# Refining a minibinder against an LppP/LprE family lipoprotein

The starting design is a 72-residue minibinder with a helix and four strands, and its target is an LppP/LprE family lipoprotein, or possibly one domain of it. All structures and binding effects here are model predictions, and experiments might show something different.

Target sequence: MEPILGKGDGCELPASAVCWLTDHPQPGIVLVEFVDTHGRPHQLVGKSAYFGGELVPTSTYPRPTTIQCTIEDINDDIATVSTWWLTGGPDRTPFIFEVRRDILGSTDRHPPSI

Starting design: MNRRELERRVDEVRLEVAKALGGVAARTIALQFDPEDRRYIVVYEVTLKSGKKLLVVVFLDEEGNVLEIAVH

Predicted complex (target, then binder):
């Protein structure tokens, strides 16, 4: 029986790894995108290890990947999620997205402390 | 550097990159802070006169200085 995801749970947000940007710094930098529940595209950049799957420079792109998030809130069929590893400013604030709850996957991984 | 200063610096670098590549346009498509290396990763899409688009990755330190540029 697959667990039901709720507020406070970690989750996997499906996304597309668009391309491998550069090999340095190791393990390498990828560009990832997805579309939120409002139809708005988002692009994220970061180390390949921050994303799900086994992203390597020799793979075919675009390819499926995931973004590790925490579920911050659920309202009907919409989940608000915050990213674990990816931050966009000097205050290191996670990215926040609204996505459909039914696309989110479970994860065995734990978010980074602090 | 605060968020406003970061935004200004990212825009300055966008224009410098466009000029260096002879591009007619450039837009910022992604920005992330990497806490392990303590630097920003910025991705620009530069449009050339031919209409060709290039992805350019720029690494900035916490003061906004350019550390490295890679053209995809």
């Amino acid at each position: 029986m697959e667990p039901i995801l709720g507020k406070g749970d970690g989750c996997e947000l499906p996304a597309s790894a668009v391309c491998w940007l550069t090999d340095h710094p190791q393990p390498g930098i990828v560009l990832v995108e997805f579309v939120d529940t409002h139809g708005r595209p988002h692009q994220l950049v970061g180390k390949s290890a921050y994303f799900g799957g086994e992203l390597v420079p020799t793979s075919t792109y675009p390819r499926p990947t995931t973004i590790q998030c925490t579920i911050e809130d659920i309202n009907d069929d919409i989940a608000t999620v915050s990213t674990w590893w990816l931050t966009g400013g000097p205050d290191r604030t996670p990215f926040i997205f609204e996505v459909r709850r039914d696309i989110l996957g479970s994860t065995d991984r734990h978010p980074p402390s602090i | 550097m605060n968020r406003r200063e970061l935004e200004r610096r990212v825009d300055e670098v966008r224009l410098e990159v466009a000029k260096a590549l002879g591009g007619v346009a450039a837009r910022t498509i992604a920005l992330q802070f990497d806490p392990e290396d303590r630097r920003y990763i910025v991705v620009y899409e530069v449009t050339l006169k031919s209409g060709k688009k290039l992805l350019v990755v720029v690494f900035l330190d916490e003061e906004g200085n350019v550390l490295e540029i890679a053209v995809h």

The binder's first strand lies against the target, with Ala30 and Gln32 touching target Val45 and the backbone of Phe33 hydrogen bonding to that of target Thr87. Binder Asp34, Glu36 and Asp37 form salt bridges with target Lys47. On the next strands, binder Ile41, Val43, Leu55, Val57 and Phe59 cover a nonpolar surface made of target Leu21, Pro25, Ile29 and Val45.

Each trial makes replacements in the parent, the best binder so far, and is judged against it.

Trial 1. Changing alanine 30 to leucine, phenylalanine 33 to methionine and isoleucine 41 to alanine gives a design far inferior by the score. Leu30 shifts from target Gln43 and Val45 to Leu44 and Phe95, and Ala41 no longer reaches target Ile29, while Met33 keeps the old contacts. Crowding at 30 and a gap at 41 are plausible causes, though neither is isolated.

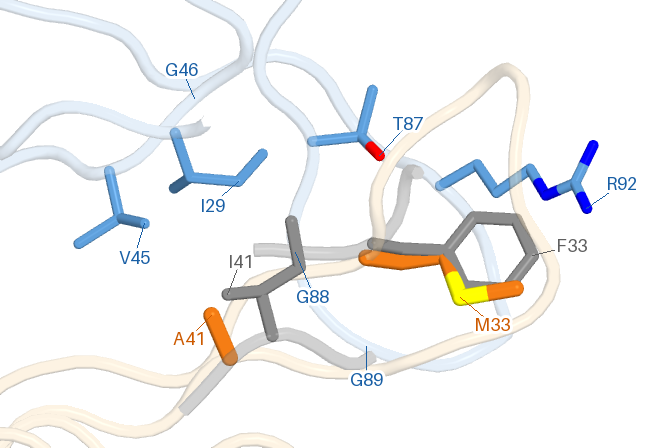
Phenylalanine 33 to methionine and isoleucine 41 to alanine near target Ile29, Val45 and Thr87, with old side chains gray, new ones orange and target residues blue. Throughout, dashed lines are the polar contacts of just the one model drawn; the text follows the consensus of the predictions, so the two can differ.

Trial 2. Glutamine 32 to serine is superior by the score. Glutamine rested against target Val45 and Leu86, whereas serine hydrogen bonds to the Val45 backbone and touches target Phe95. A short polar side chain probably fits better where the strand runs close to the target. This design becomes the parent.

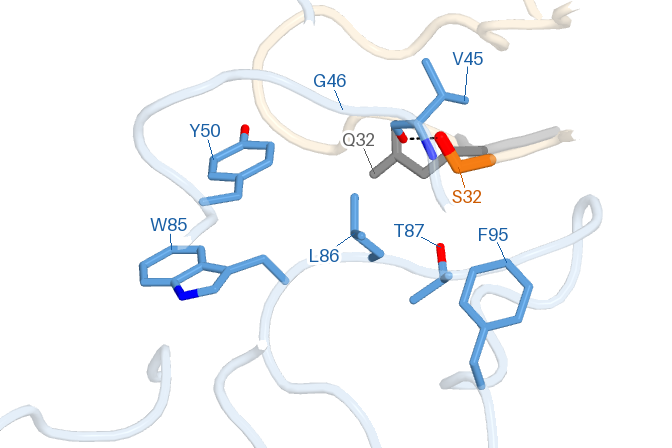
Glutamine 32 to serine near target Val45, Leu86 and Phe95.

Trial 3. With leucine 6 to phenylalanine and leucine 55 to lysine, the design is about level by the score. Phe6, in the helix, adds target Pro90 to its contact with Gly89, and Lys55 reaches target Cys19 and Leu31 as well as Leu21. Touching more of the target brings no clear gain, and neither replacement is kept.

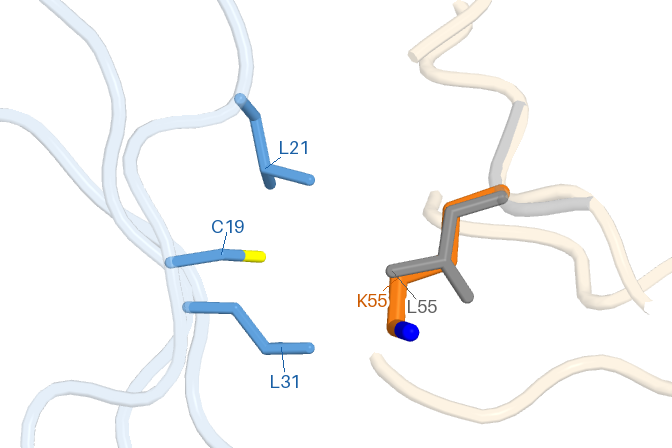
Leucine 55 to lysine near target Cys19, Leu21 and Leu31.

Trial 4. Arginine 39 to serine, glutamate 68 to arginine and histidine 72 to lysine are together superior by the score. Ser39 gives up a glancing contact with target Pro25. On the fourth strand, Arg68 lies against target His24, where glutamate had no lasting contact. Lys72 keeps the hydrogen bond to the backbone of target Trp20 but leaves Cys19 and Leu21. The new His24 contact may help, although the credit cannot be divided. All three replacements carry forward.

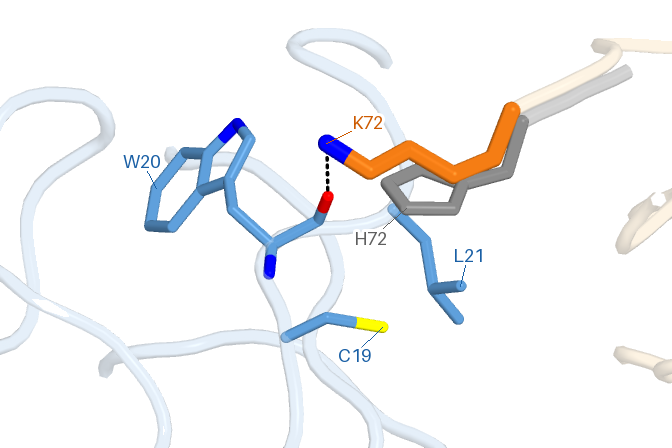
Histidine 72 to lysine near target Cys19, Trp20 and Leu21.

Trial 5. Changing asparagine 2 to tryptophan and aspartate 34 to glutamate makes the design superior by the score. Asn2 grazed target Pro90, and Trp2 has no stable contact. Glu34 retains the salt bridge to target Lys47 and the hydrogen bond to Tyr50. Next to it, binder Phe33 moves from target Arg92 onto Thr87, Gly89 and Pro90. The longer acid may hold its partners while letting the ring settle on that loop. Both replacements enter the parent.

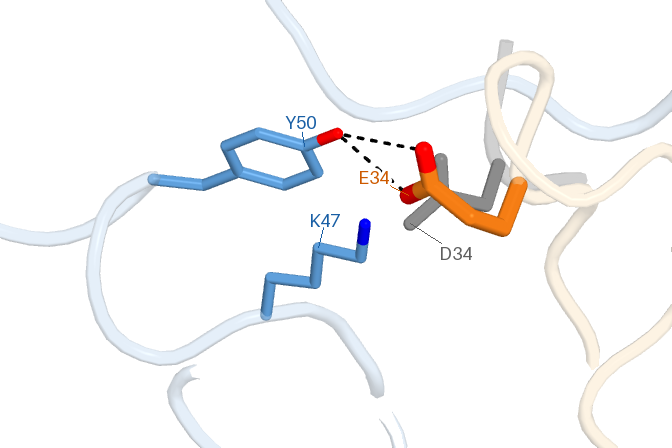
Aspartate 34 to glutamate near target Lys47 and Tyr50.

Trial 6. The combination of glutamate 34 to aspartate, valine 57 to alanine and arginine 68 to aspartate is inferior by the score. Asp34 keeps the same partners, but Ala57 only brushes target Leu21, which valine covered, and Asp68 loses target His24. Each side chain is shorter, and any of them could contribute.

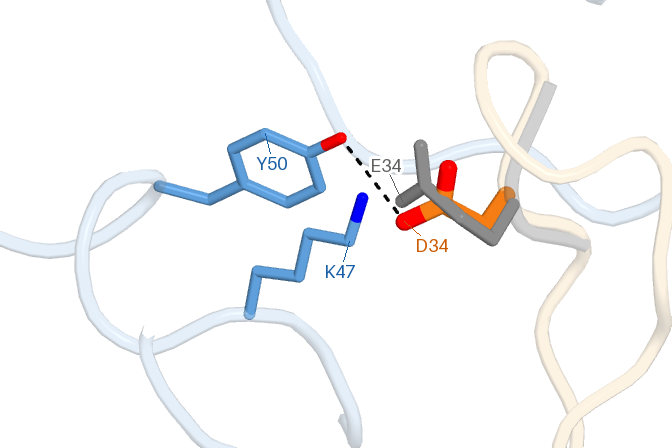
Glutamate 34 to aspartate near target Lys47 and Tyr50.

Trial 7. On its own, leucine 55 to glutamate proves inferior by the score. Glu55 still touches target Leu21, while binder Lys72 loses its hydrogen bond to target Trp20. A carboxylate is probably costly beside this nonpolar patch. Lysine, apparently tolerated in trial 3, has a longer hydrocarbon stem that may hold its charge clear.

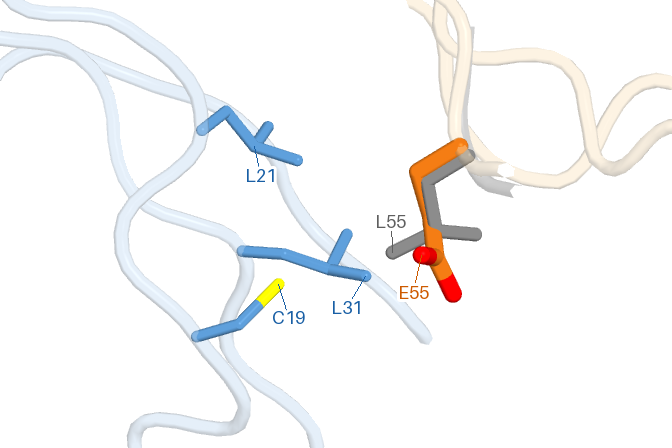
Leucine 55 to glutamate near target Cys19, Leu21 and Leu31.

Trial 8. Phenylalanine 33 to serine, glutamate 34 to glycine and glutamate 36 to glutamine leave the design far inferior by the score. Ser33 gains hydrogen bonds to target Thr87 and Arg92, but the ring's packing from Thr87 through Pro90 is gone. Positions 34 and 36 lose their salt bridges to target Lys47, and 34 also loses its hydrogen bond to Tyr50. The new polar contacts seem a poor exchange.

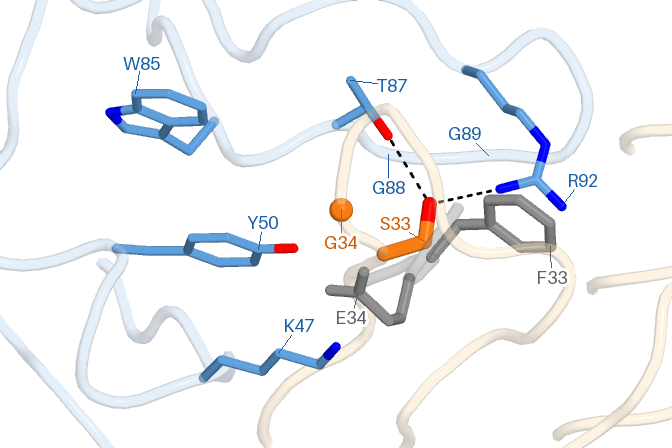
Phenylalanine 33 to serine and glutamate 34 to glycine near target Lys47, Tyr50, Thr87 and Arg92.

Trial 9. Pairing glutamate 34 to aspartate with arginine 68 to histidine is inferior by the score. Asp34 again holds target Lys47 and Tyr50, but binder Phe33 and Pro35 stop packing against target Thr87, as in trial 6. His68 does not maintain arginine's contact with target His24. Either loss might matter.

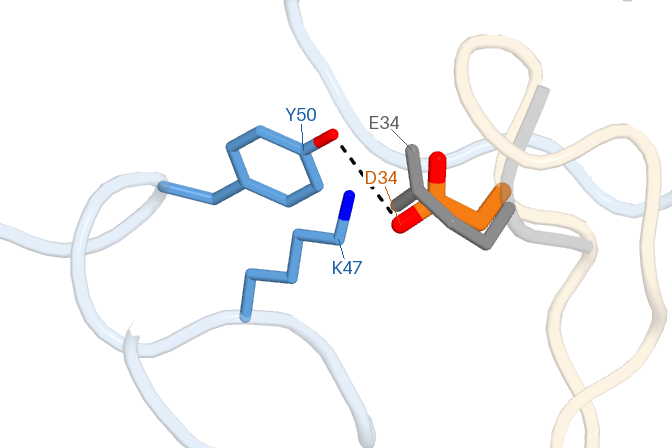
Glutamate 34 to aspartate beside target Lys47 and Tyr50.

Trial 10. A design with leucine 31 to asparagine, serine 32 to asparagine and arginine 68 to histidine is far inferior by the score. Binder position 31 remains marginal to the interface, Asn32 keeps serine's contacts, and His68 again misses target His24. Binder Phe33 slips from target Thr87, Gly89 and Pro90 toward Arg92. Asparagine generally suits strands poorly, so two in succession may unsettle this one.

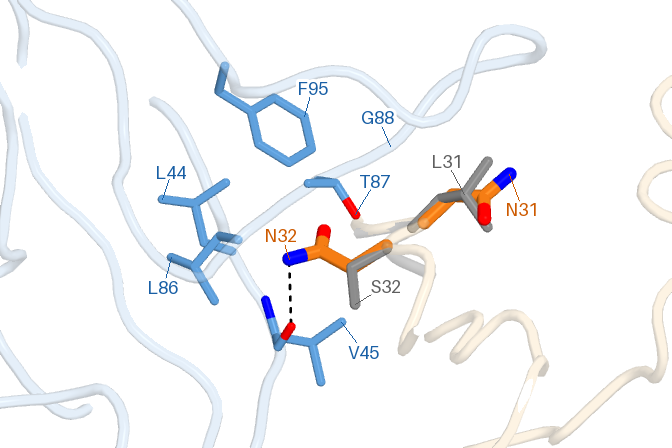
Leucine 31 to asparagine and serine 32 to asparagine near target Val45, Gly88 and Phe95.

Trial 11. Valine 66 to isoleucine leaves the design essentially unchanged by the score. Neither side chain makes lasting contact with the target from this loop, so an extra carbon presumably matters little. The parent keeps valine.

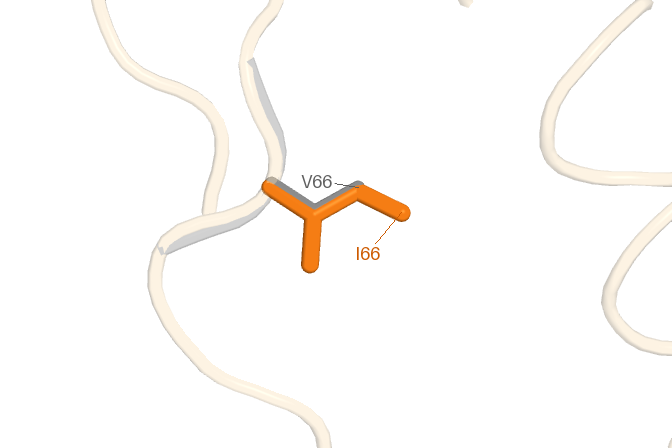
Valine 66 to isoleucine, with no target residue close enough to draw.

Trial 12. After phenylalanine 33 to isoleucine, proline 35 to alanine and leucine 55 to tyrosine, the design is far inferior by the score. In the parent, Phe33 and Pro35 rest on the target loop spanning Thr87 to Arg92, and Leu55 meets target Leu21. The variant cannot be placed reliably on the target, so its contacts offer no explanation.

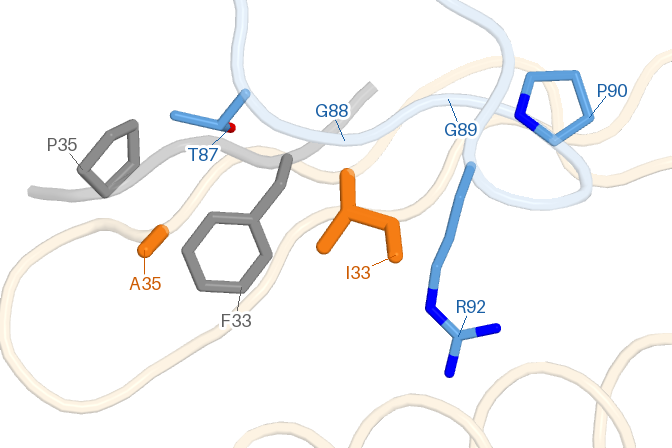
Phenylalanine 33 to isoleucine and proline 35 to alanine near target Thr87, Pro90 and Arg92.

Trial 13. Alanine 30 to proline with valine 57 to alanine comes out far inferior by the score. Pro30 loses target Val45 and only grazes Gln43 and Phe95, while Ala57 leaves target Leu21. Proline lacks a backbone amide hydrogen and may distort the first strand, and the thinner cover over Leu21 could add to the cost.

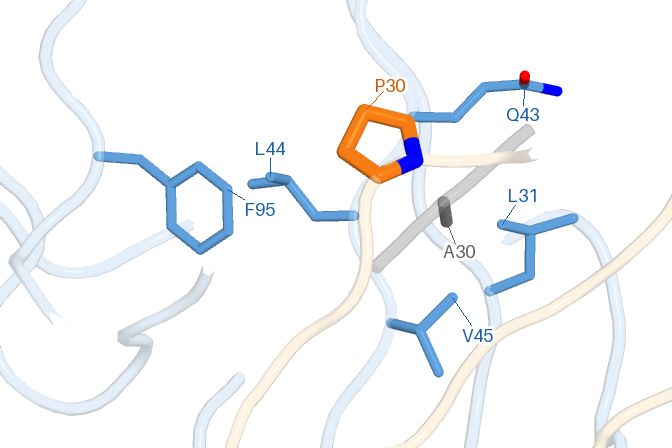
Alanine 30 to proline near target Gln43, Val45 and Phe95.

Trial 14. Changing aspartate 37 to phenylalanine and isoleucine 41 to lysine is far inferior by the score. The variant's placement is uncertain, leaving only the parent's contacts as a guide. The replacements remove an acid paired with target Lys47 and put a charge where isoleucine covered target Ile29 and Val45. Either could be harmful.

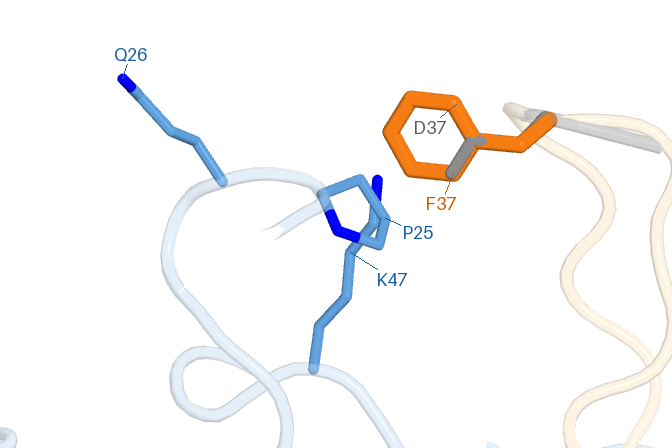
Aspartate 37 to phenylalanine near target Pro25, Gln26 and Lys47, with the variant laid onto the parent's pose.

Trial 15. Glutamate 34 to aspartate plus valine 66 to isoleucine is inferior by the score. Ile66 still has no steady contact and was neutral alone, which points to position 34. Aspartate keeps target Lys47 and Tyr50, yet binder Phe33 loses packing against target Thr87, Gly89 and Pro90. Every return to aspartate has cost the Thr87 packing, suggesting that glutamate's extra length helps its neighbor.

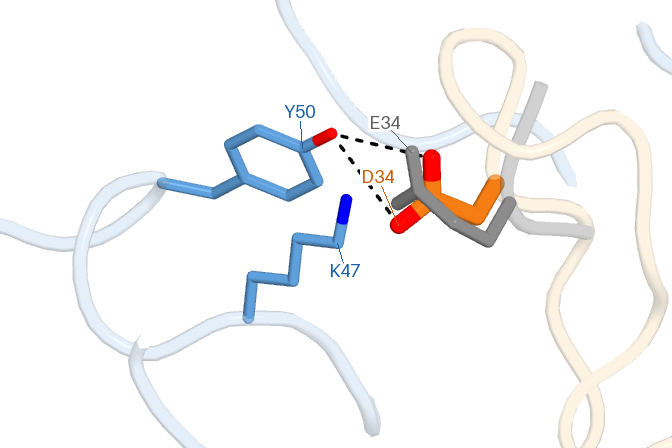
Glutamate 34 to aspartate, shown with target Lys47 and Tyr50.

Trial 16. The single replacement serine 32 to phenylalanine is far inferior by the score. The ring meets target Tyr50 and Leu86 instead of Val45 and Phe95, and the hydrogen bond to the Val45 backbone disappears. Binder Ala30, Phe33 and Glu34 also lose contacts, as though the bulk displaces the strand.

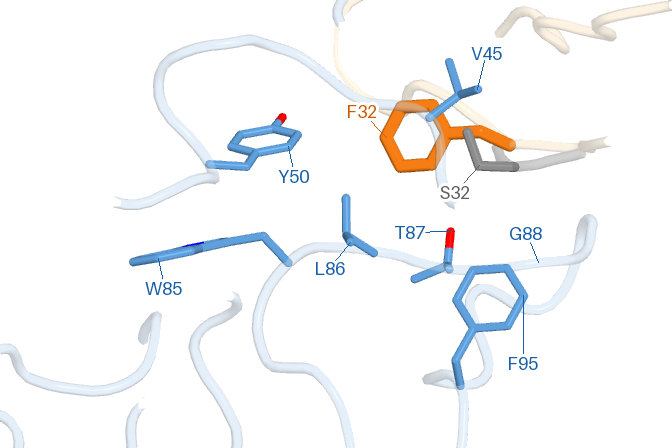
Serine 32 to phenylalanine near target Val45, Tyr50, Leu86 and Phe95.

Trial 17. Serine 32 to tyrosine, proline 35 to tyrosine and isoleucine 41 to alanine yield a design far inferior by the score. No dependable arrangement emerges to show what becomes of the parent's contacts with target Val45, Thr87 and Ile29. Trial 16 makes the ring at 32 a suspect, without clearing the other replacements.

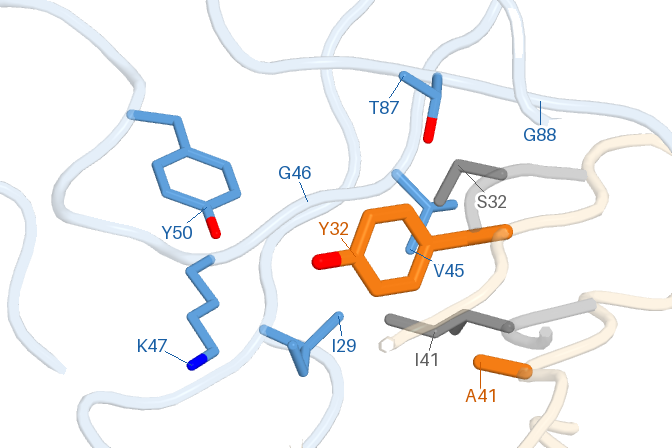
Serine 32 to tyrosine and isoleucine 41 to alanine near target Ile29, Val45 and Tyr50.

Trial 18. Alanine 30 to methionine, made alone, is far inferior by the score. Met30 keeps target Val45 but trades Gln43 for Leu44 and Phe95, the residues leucine reached in trial 1. Binder Phe33 and Pro35 lose their packing against target Thr87. There seems to be little room here for a long side chain, even a flexible one.

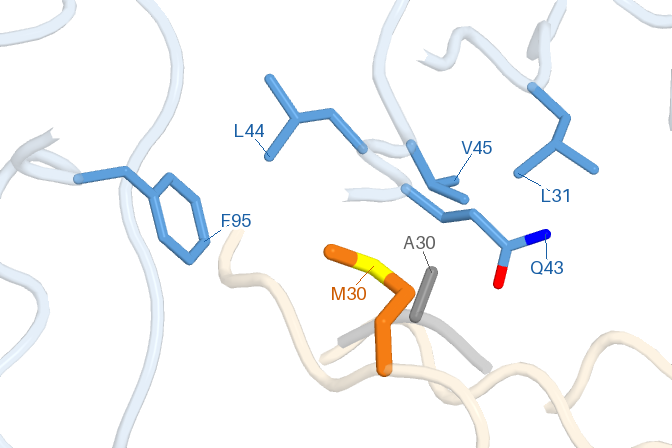
Alanine 30 to methionine near target Gln43, Leu44, Val45 and Phe95.

The best design is the one from trial 5, far superior to the start by the score and with a confidently predicted interface. It carries asparagine 2 to tryptophan, glutamine 32 to serine, aspartate 34 to glutamate, arginine 39 to serine, glutamate 68 to arginine and histidine 72 to lysine.

Final design: MWRRELERRVDEVRLEVAKALGGVAARTIALSFEPEDRSYIVVYEVTLKSGKKLLVVVFLDEEGNVLRIAVK

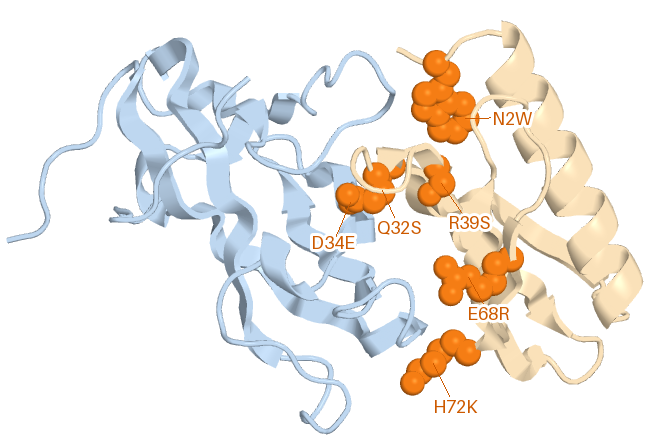
The whole final complex, with the target pale blue, the binder pale orange and side chains that differ from the start as orange spheres.

Against this target, the predictions favor a closely fitting first strand. The clearest preferences are for small side chains beside target Val45: alanine at binder position 30 and a hydrogen-bonding serine at 32. At 34 they favor glutamate over aspartate, facing target Lys47 and Tyr50, and at 55 leucine over glutamate, facing target Leu21.

Other preferences rest on combined replacements and are less certain. The favored design has Phe33 and Pro35 on the target's Thr87 to Arg92 loop, acids at 36 and 37 around target Lys47, nonpolar Ile41 over target Ile29 and Val45, Val57 on target Leu21, and a long Arg68 reaching target His24. The predictions argue against bulk at 30 or 32, proline at 30, stripping the acids around target Lys47, and shrinking the side chains that cover the target's nonpolar surface.